Researcher: The target is a bacterial DUF2442 domain-containing protein.
Target sequence: MKWQEWTSAADNASLWQGREEKGLLKAEHLSDYVLRLWFQDGLDVSLYELDFYPLVVEENPGGVFAPLKDKERFQQVRGEYALIWPNPETGAYDEHAIDIAPECVRFFCERYGNPLKVAEKRMAPS
Starting minibinder: SNFSEEEEEKIEEILNADSAEKIRSVLSQIARERLEDVIVAAMKRALGQGKQETFYVLAEVLEEL

Modeller: Every structure and outcome here is computed, with effects on binding inferred from how the modelled complexes score rather than from measurements.

Researcher: Take S1->A, at the binder's N-terminus. The starting design has no reliable pose, so the serine has no known partner. What happens?

Modeller: It is predicted to be harmless, but the pose stays unresolved. The starting sequence remains the working design.

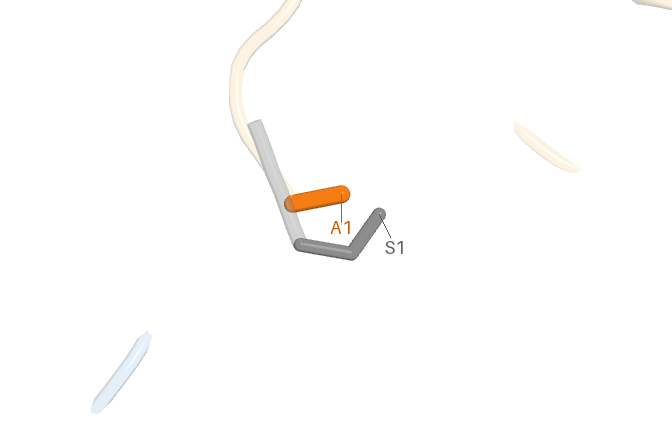
Binder change S1->A, with no target residue near enough to draw; close-ups show old side chains in gray, new ones in orange and target residues in blue. Here and below, any dashes link polar atoms that lie close in one sampled model; the text follows the consensus of the predictions, so the two can differ.

Researcher: What about E21->Q/Q52->R, in the binder's second and fourth helices? Neither old residue has contacts we can trust.

Modeller: The pair is superior by the score and enters the working design. R52 forms a salt bridge with target E103, while Q21 finds no consistent partner. The new charge pair may help settle the binder, though neither change is tested alone.

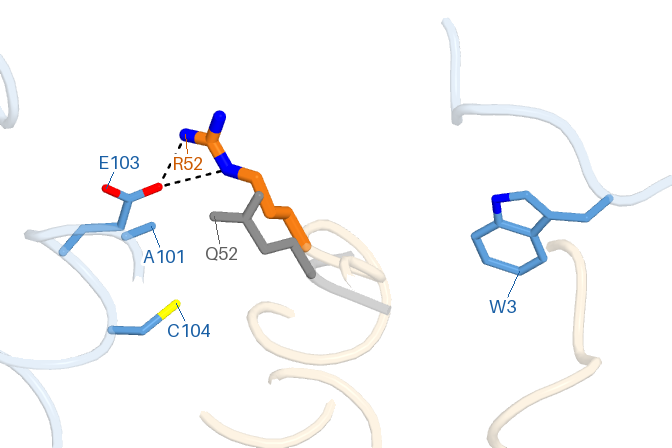
Binder change Q52->R, with target W3, A101, E103 and C104.

Researcher: And F55->V? That fourth-helix ring rests against target C104, F107 and F108.

Modeller: It is predicted to be very harmful and is dropped. The binder no longer docks convincingly, probably because valine is too small to cover this hydrophobic face of a target helix.

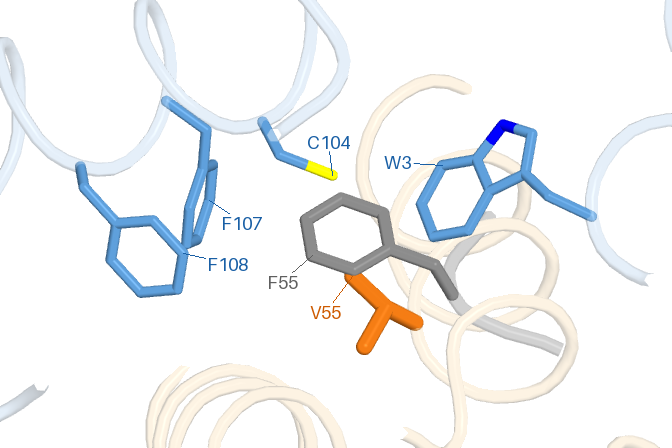
Binder change F55->V, with target W3, C104, F107 and F108.

Researcher: Further along that helix, E60 only grazes target L15. How does E60->D fare?

Modeller: It is far superior by the score, so the working design takes it. D60 lies against target A13 and hydrogen-bonds to the backbone of S14, and binder D18 gains a salt bridge with target K2. The charge is unchanged, so the shorter reach may be what suits this stretch of backbone.

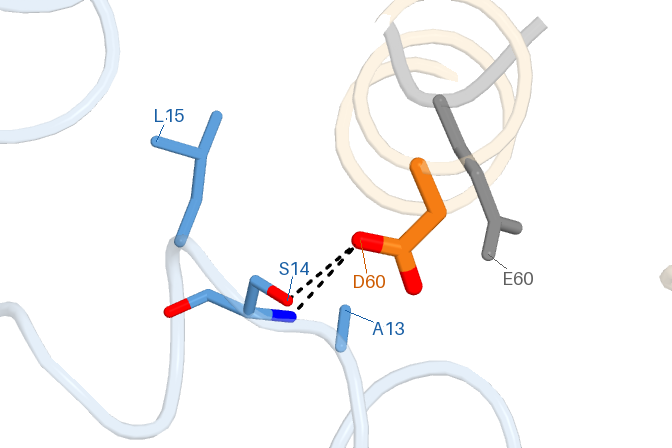
Binder change E60->D, with target A13, S14 and L15.

Researcher: Consider D18->Y/F55->Y. Loop residue D18 has that bridge to K2, and F55 now contacts target L15, C104, F107 and F108.

Modeller: Together they are predicted to be very harmful, and both are discarded. No dependable pose remains. Removing the bridge or pushing a hydroxyl into a nonpolar patch could be responsible, but this step cannot separate them.

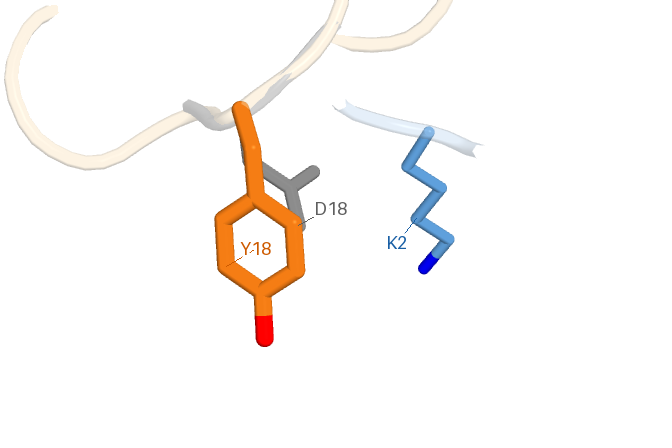
Binder change D18->Y, overlaid on the earlier design's pose, with target K2.

Researcher: T54, in the fourth helix, brushes target W6. What does T54->I do?

Modeller: The score rates it far inferior, so threonine stays. I54 and binder E53 both gain contact with target W3, but binder Y56 and D60 lose A13, and A59 loses L15. The larger side chain may favor one end of the helix at the other's expense.

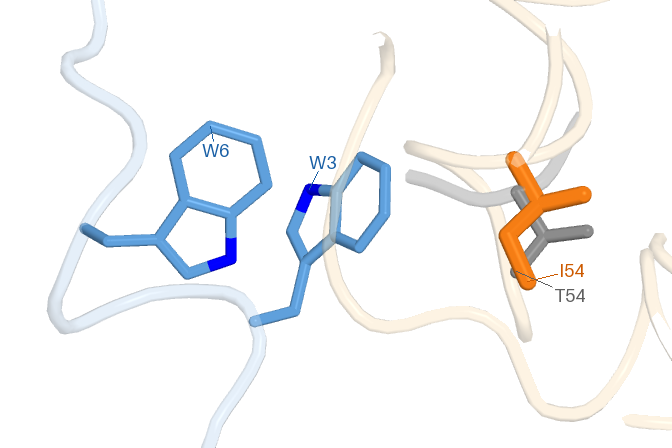
Binder change T54->I, with target W3 and W6.

Researcher: How about G48->R? This third-helix glycine makes light contact with target N60, V64 and F65.

Modeller: The prediction is that it is very harmful, and it is not kept. The pose becomes uncertain. Where even glycine reaches the target, there is probably no room for arginine.

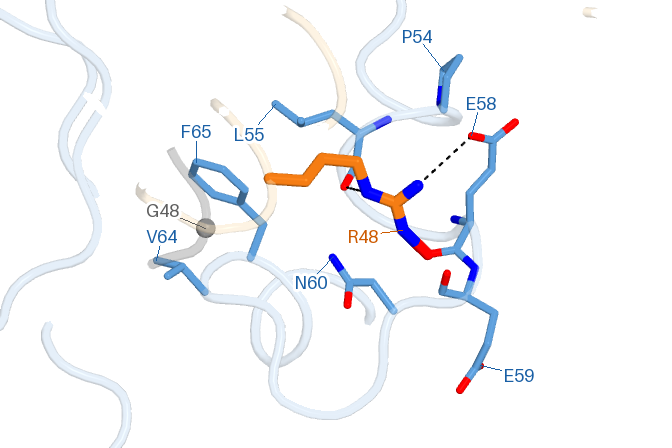
Binder change G48->R, with target P54, L55, E58, E59, N60, V64 and F65.

Researcher: In the same helix, A41 just reaches target E59. What comes of A41->G?

Modeller: That design is far inferior by the score and is set aside. G41 has no lasting target contact. Losing so faint a touch hardly explains the result, though glycine's flexibility could weaken the helix.

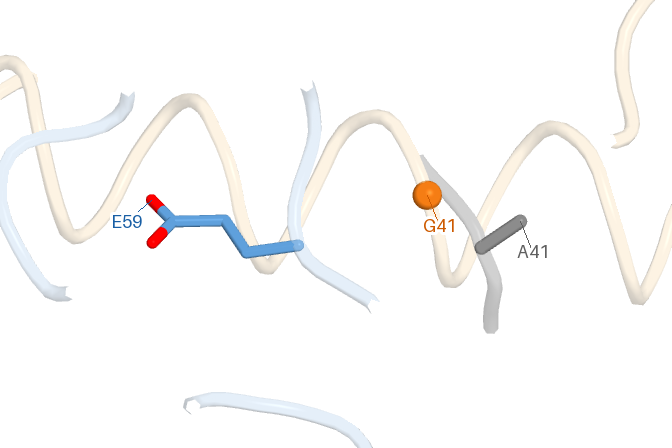
Binder change A41->G, with target E59.

Researcher: Next is I23->W/F55->L. From the second helix, I23 leans on target W6, while F55 covers L15, C104, F107 and F108.

Modeller: The combination is predicted to be very harmful, and neither change survives. The complex has no trustworthy arrangement. Tryptophan may crowd W6, or leucine may fill the aromatic patch poorly, and either or both could be to blame.

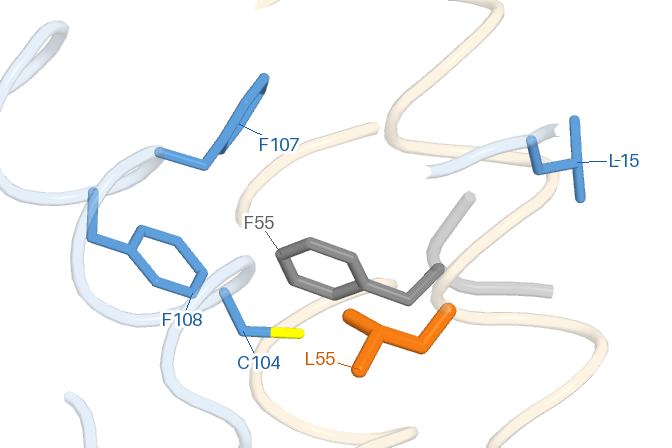
Binder change F55->L, with target L15, C104, F107 and F108.

Researcher: R45, in the third helix, lies along target E59 and forms a salt bridge with it. What about R45->S?

Modeller: By the score it is far inferior, so arginine remains. The binder loses its defined pose. Serine has neither the length nor the charge to engage E59, which suggests that this pairing is an anchor.

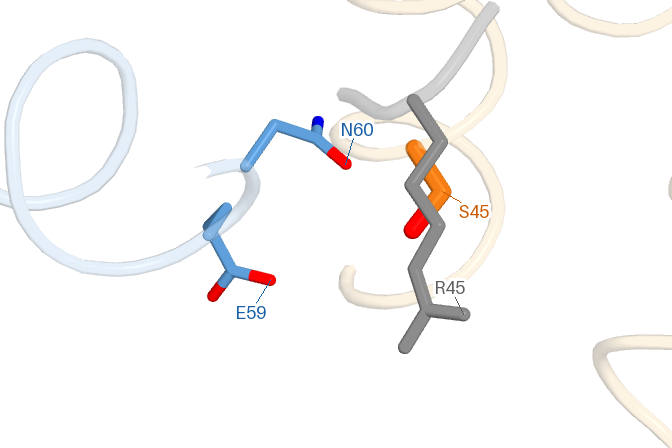
Binder change R45->S, with target E59 and N60.

Researcher: Its neighbor K44 sits against target P54, L55, E59 and F108, with its backbone hydrogen-bonded to N60. How does K44->L turn out?

Modeller: It is predicted to be very helpful and joins the working design. L44 keeps all those partners, and leucine probably suits the largely nonpolar site because it avoids burying a charge. Nearby packing also rearranges. Binder M43 gains target F108, A59 gains W16 and E63 gains F107, while binder L47 loses F108 and F55 loses L15 and F107.

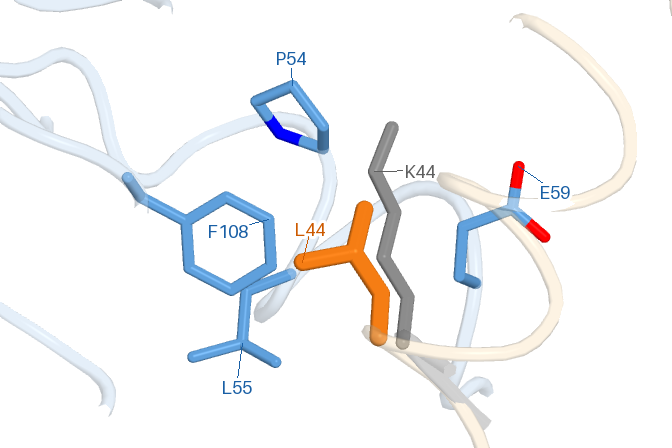
Binder change K44->L, with target P54, L55, E59 and F108.

Researcher: F55 now rests on target C104 and F108. What does F55->V do in this setting?

Modeller: It is inferior by the score, though less severely than before, and phenylalanine is retained. V55 only skims C104. Binder L47 also loses target F65 and I100, and V57 loses W6. L44 may help hold the pose, but the ring still seems necessary for close packing.

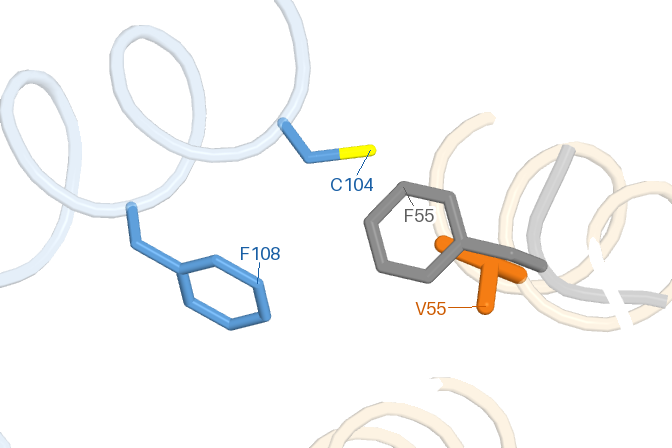
Binder change F55->V, with target C104 and F108.

Researcher: And E53->I? This fourth-helix glutamate contacts target E5 and W6 and hydrogen-bonds to the W6 backbone.

Modeller: It is predicted to be harmless but no improvement, so the working design stands. I53 still touches W6, without the hydrogen bond. Binder D60 gains a salt bridge with target R19, and A59 loses W16. The gains and losses may cancel.

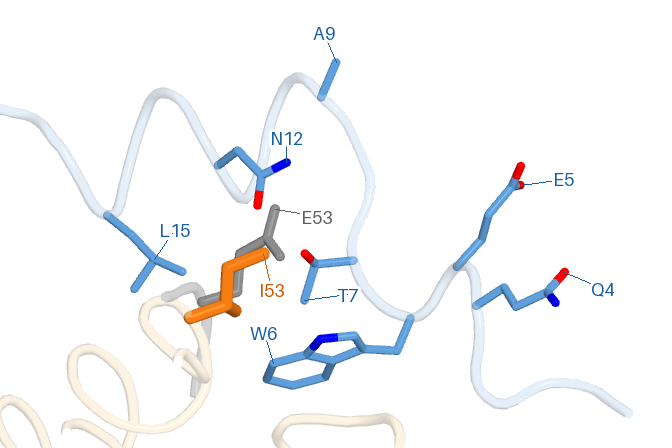
Binder change E53->I, with target Q4, E5, W6, T7, A9, N12 and L15.

Researcher: R45 still packs against target E59 and pairs with its charge. What happens with R45->Y?

Modeller: The change is predicted to be very harmful and is rejected. Y45 makes only glancing contact with target E59, N60 and P61, and the binder shifts. Binder F3 reaches E59 and the L62 backbone bonds to target R111, but L44 loses its bond to N60 and L47 leaves L55. With both serine and tyrosine faring badly, positive charge probably matters more than bulk.

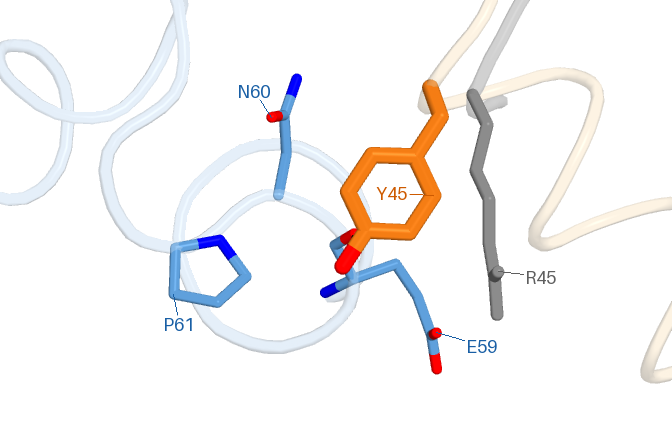
Binder change R45->Y, with target E59, N60 and P61.

Researcher: In the working design, loop residue D18 now only brushes target W6. How about D18->W?

Modeller: The two are level by the score, and aspartate stays. W18 settles against target Q4 and W6, so added contact does not always bring a predicted benefit. This position seems tolerant in the current pose.

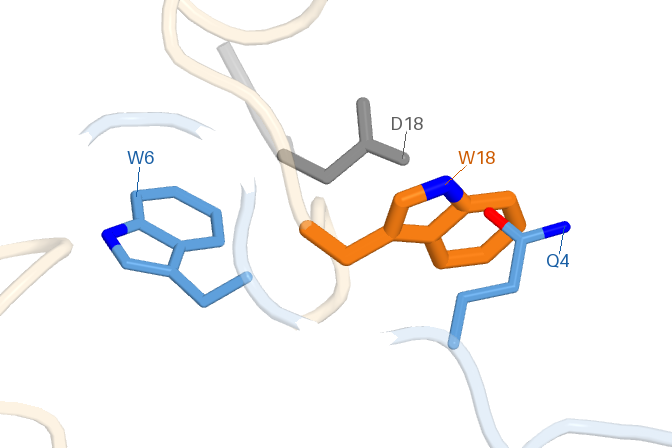
Binder change D18->W, with target Q4 and W6.

Researcher: Take L47->M/L62->Y. Third-helix L47 nestles among target L55, F65, I100 and C104, and fourth-helix L62 meets F107 and R111. What is the effect?

Modeller: The pair is predicted to be harmless, with no gain, and is not adopted. M47 trades F65 for F108, while Y62 adds packing and a hydrogen bond with target Y112. Binder A59 loses target W16 and E63 loses F107, which may offset those additions.

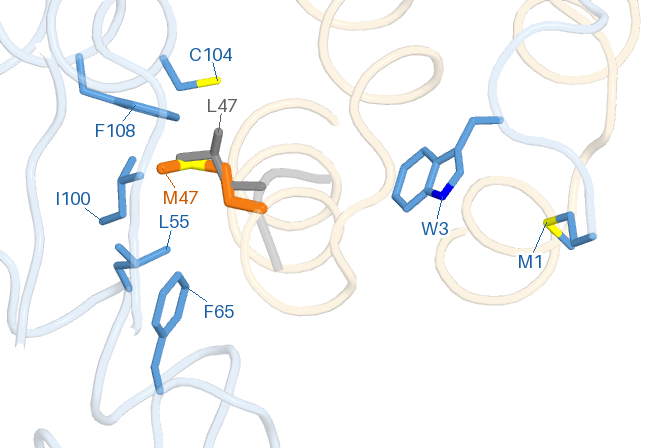
Binder change L47->M, with target M1, W3, L55, F65, I100, C104 and F108.

Researcher: R52 now rests on target W3. What does R52->M give?

Modeller: A design about equal by the score, so arginine is kept. M52 merely grazes target C104. The earlier bridge to E103 is already absent from the working design, which may be why the charge is dispensable.

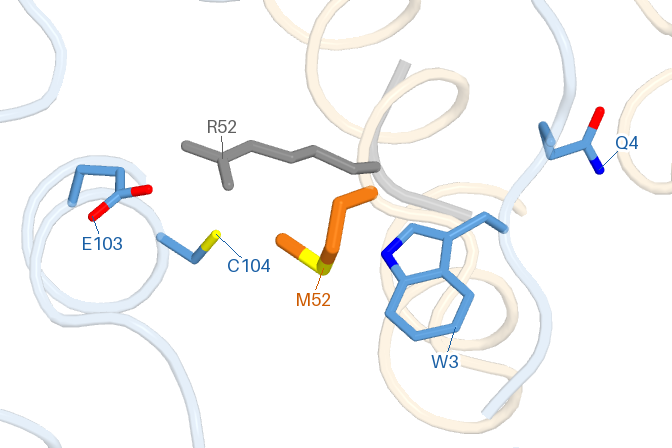
Binder change R52->M, with target W3, Q4, E103 and C104.

Researcher: E36, in the third helix, hydrogen-bonds to target Y112. What about E36->V?

Modeller: That is predicted to be harmful, and glutamate stays. V36 hardly reaches Y112, and its side chain cannot accept a hydrogen bond. That loss likely outweighs a new contact between binder E53 and target W3.

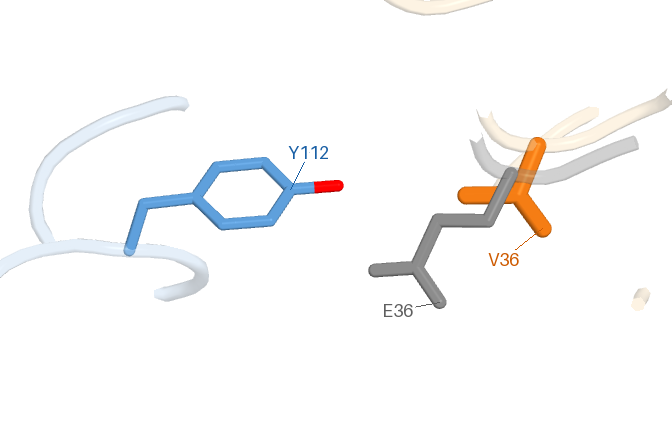
Binder change E36->V, with target Y112.

Researcher: Which design is best overall?

Modeller: The one carrying E21->Q/K44->L/Q52->R/E60->D. It is far superior to the start by the score, and its interface is predicted with confidence.
Final sequence: SNFSEEEEEKIEEILNADSAQKIRSVLSQIARERLEDVIVAAMLRALGQGKRETFYVLADVLEEL

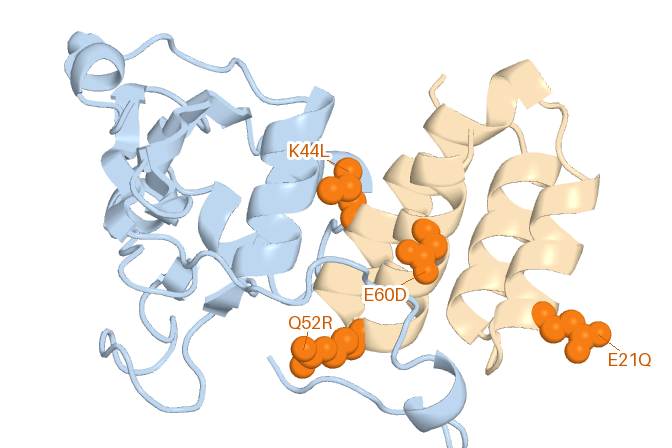
The whole final complex, with the target in pale blue, the binder in pale orange and side chains that differ from the start as orange spheres.

Researcher: So what does this target want from a binder?

Modeller: The predictions favor a hydrophobic center supplied by the binder's third and fourth helices. That means leucine rather than lysine at 44 against target P54, L55 and F108, phenylalanine at 55 over C104 and F108, and a nonpolar residue at 47 near L55 and I100. Binder M43, A59 and L62 extend the packing over target F107, while I23 and V57 cover W6.

Around that center, they favor arginine at 45 for target E59, a hydrogen-bond acceptor at 36 for Y112, and aspartate over glutamate at 60. Binder Y56 also bonds to target E103, though it is never varied. Binder positions 18, 52 and 53 look more forgiving in the final pose.

The predictions argue against shrinking the binder's F55, removing the charge at 45, putting a large residue at 48, or using glycine at 41 or isoleucine at 54. New contacts seem to offer little when they displace existing ones.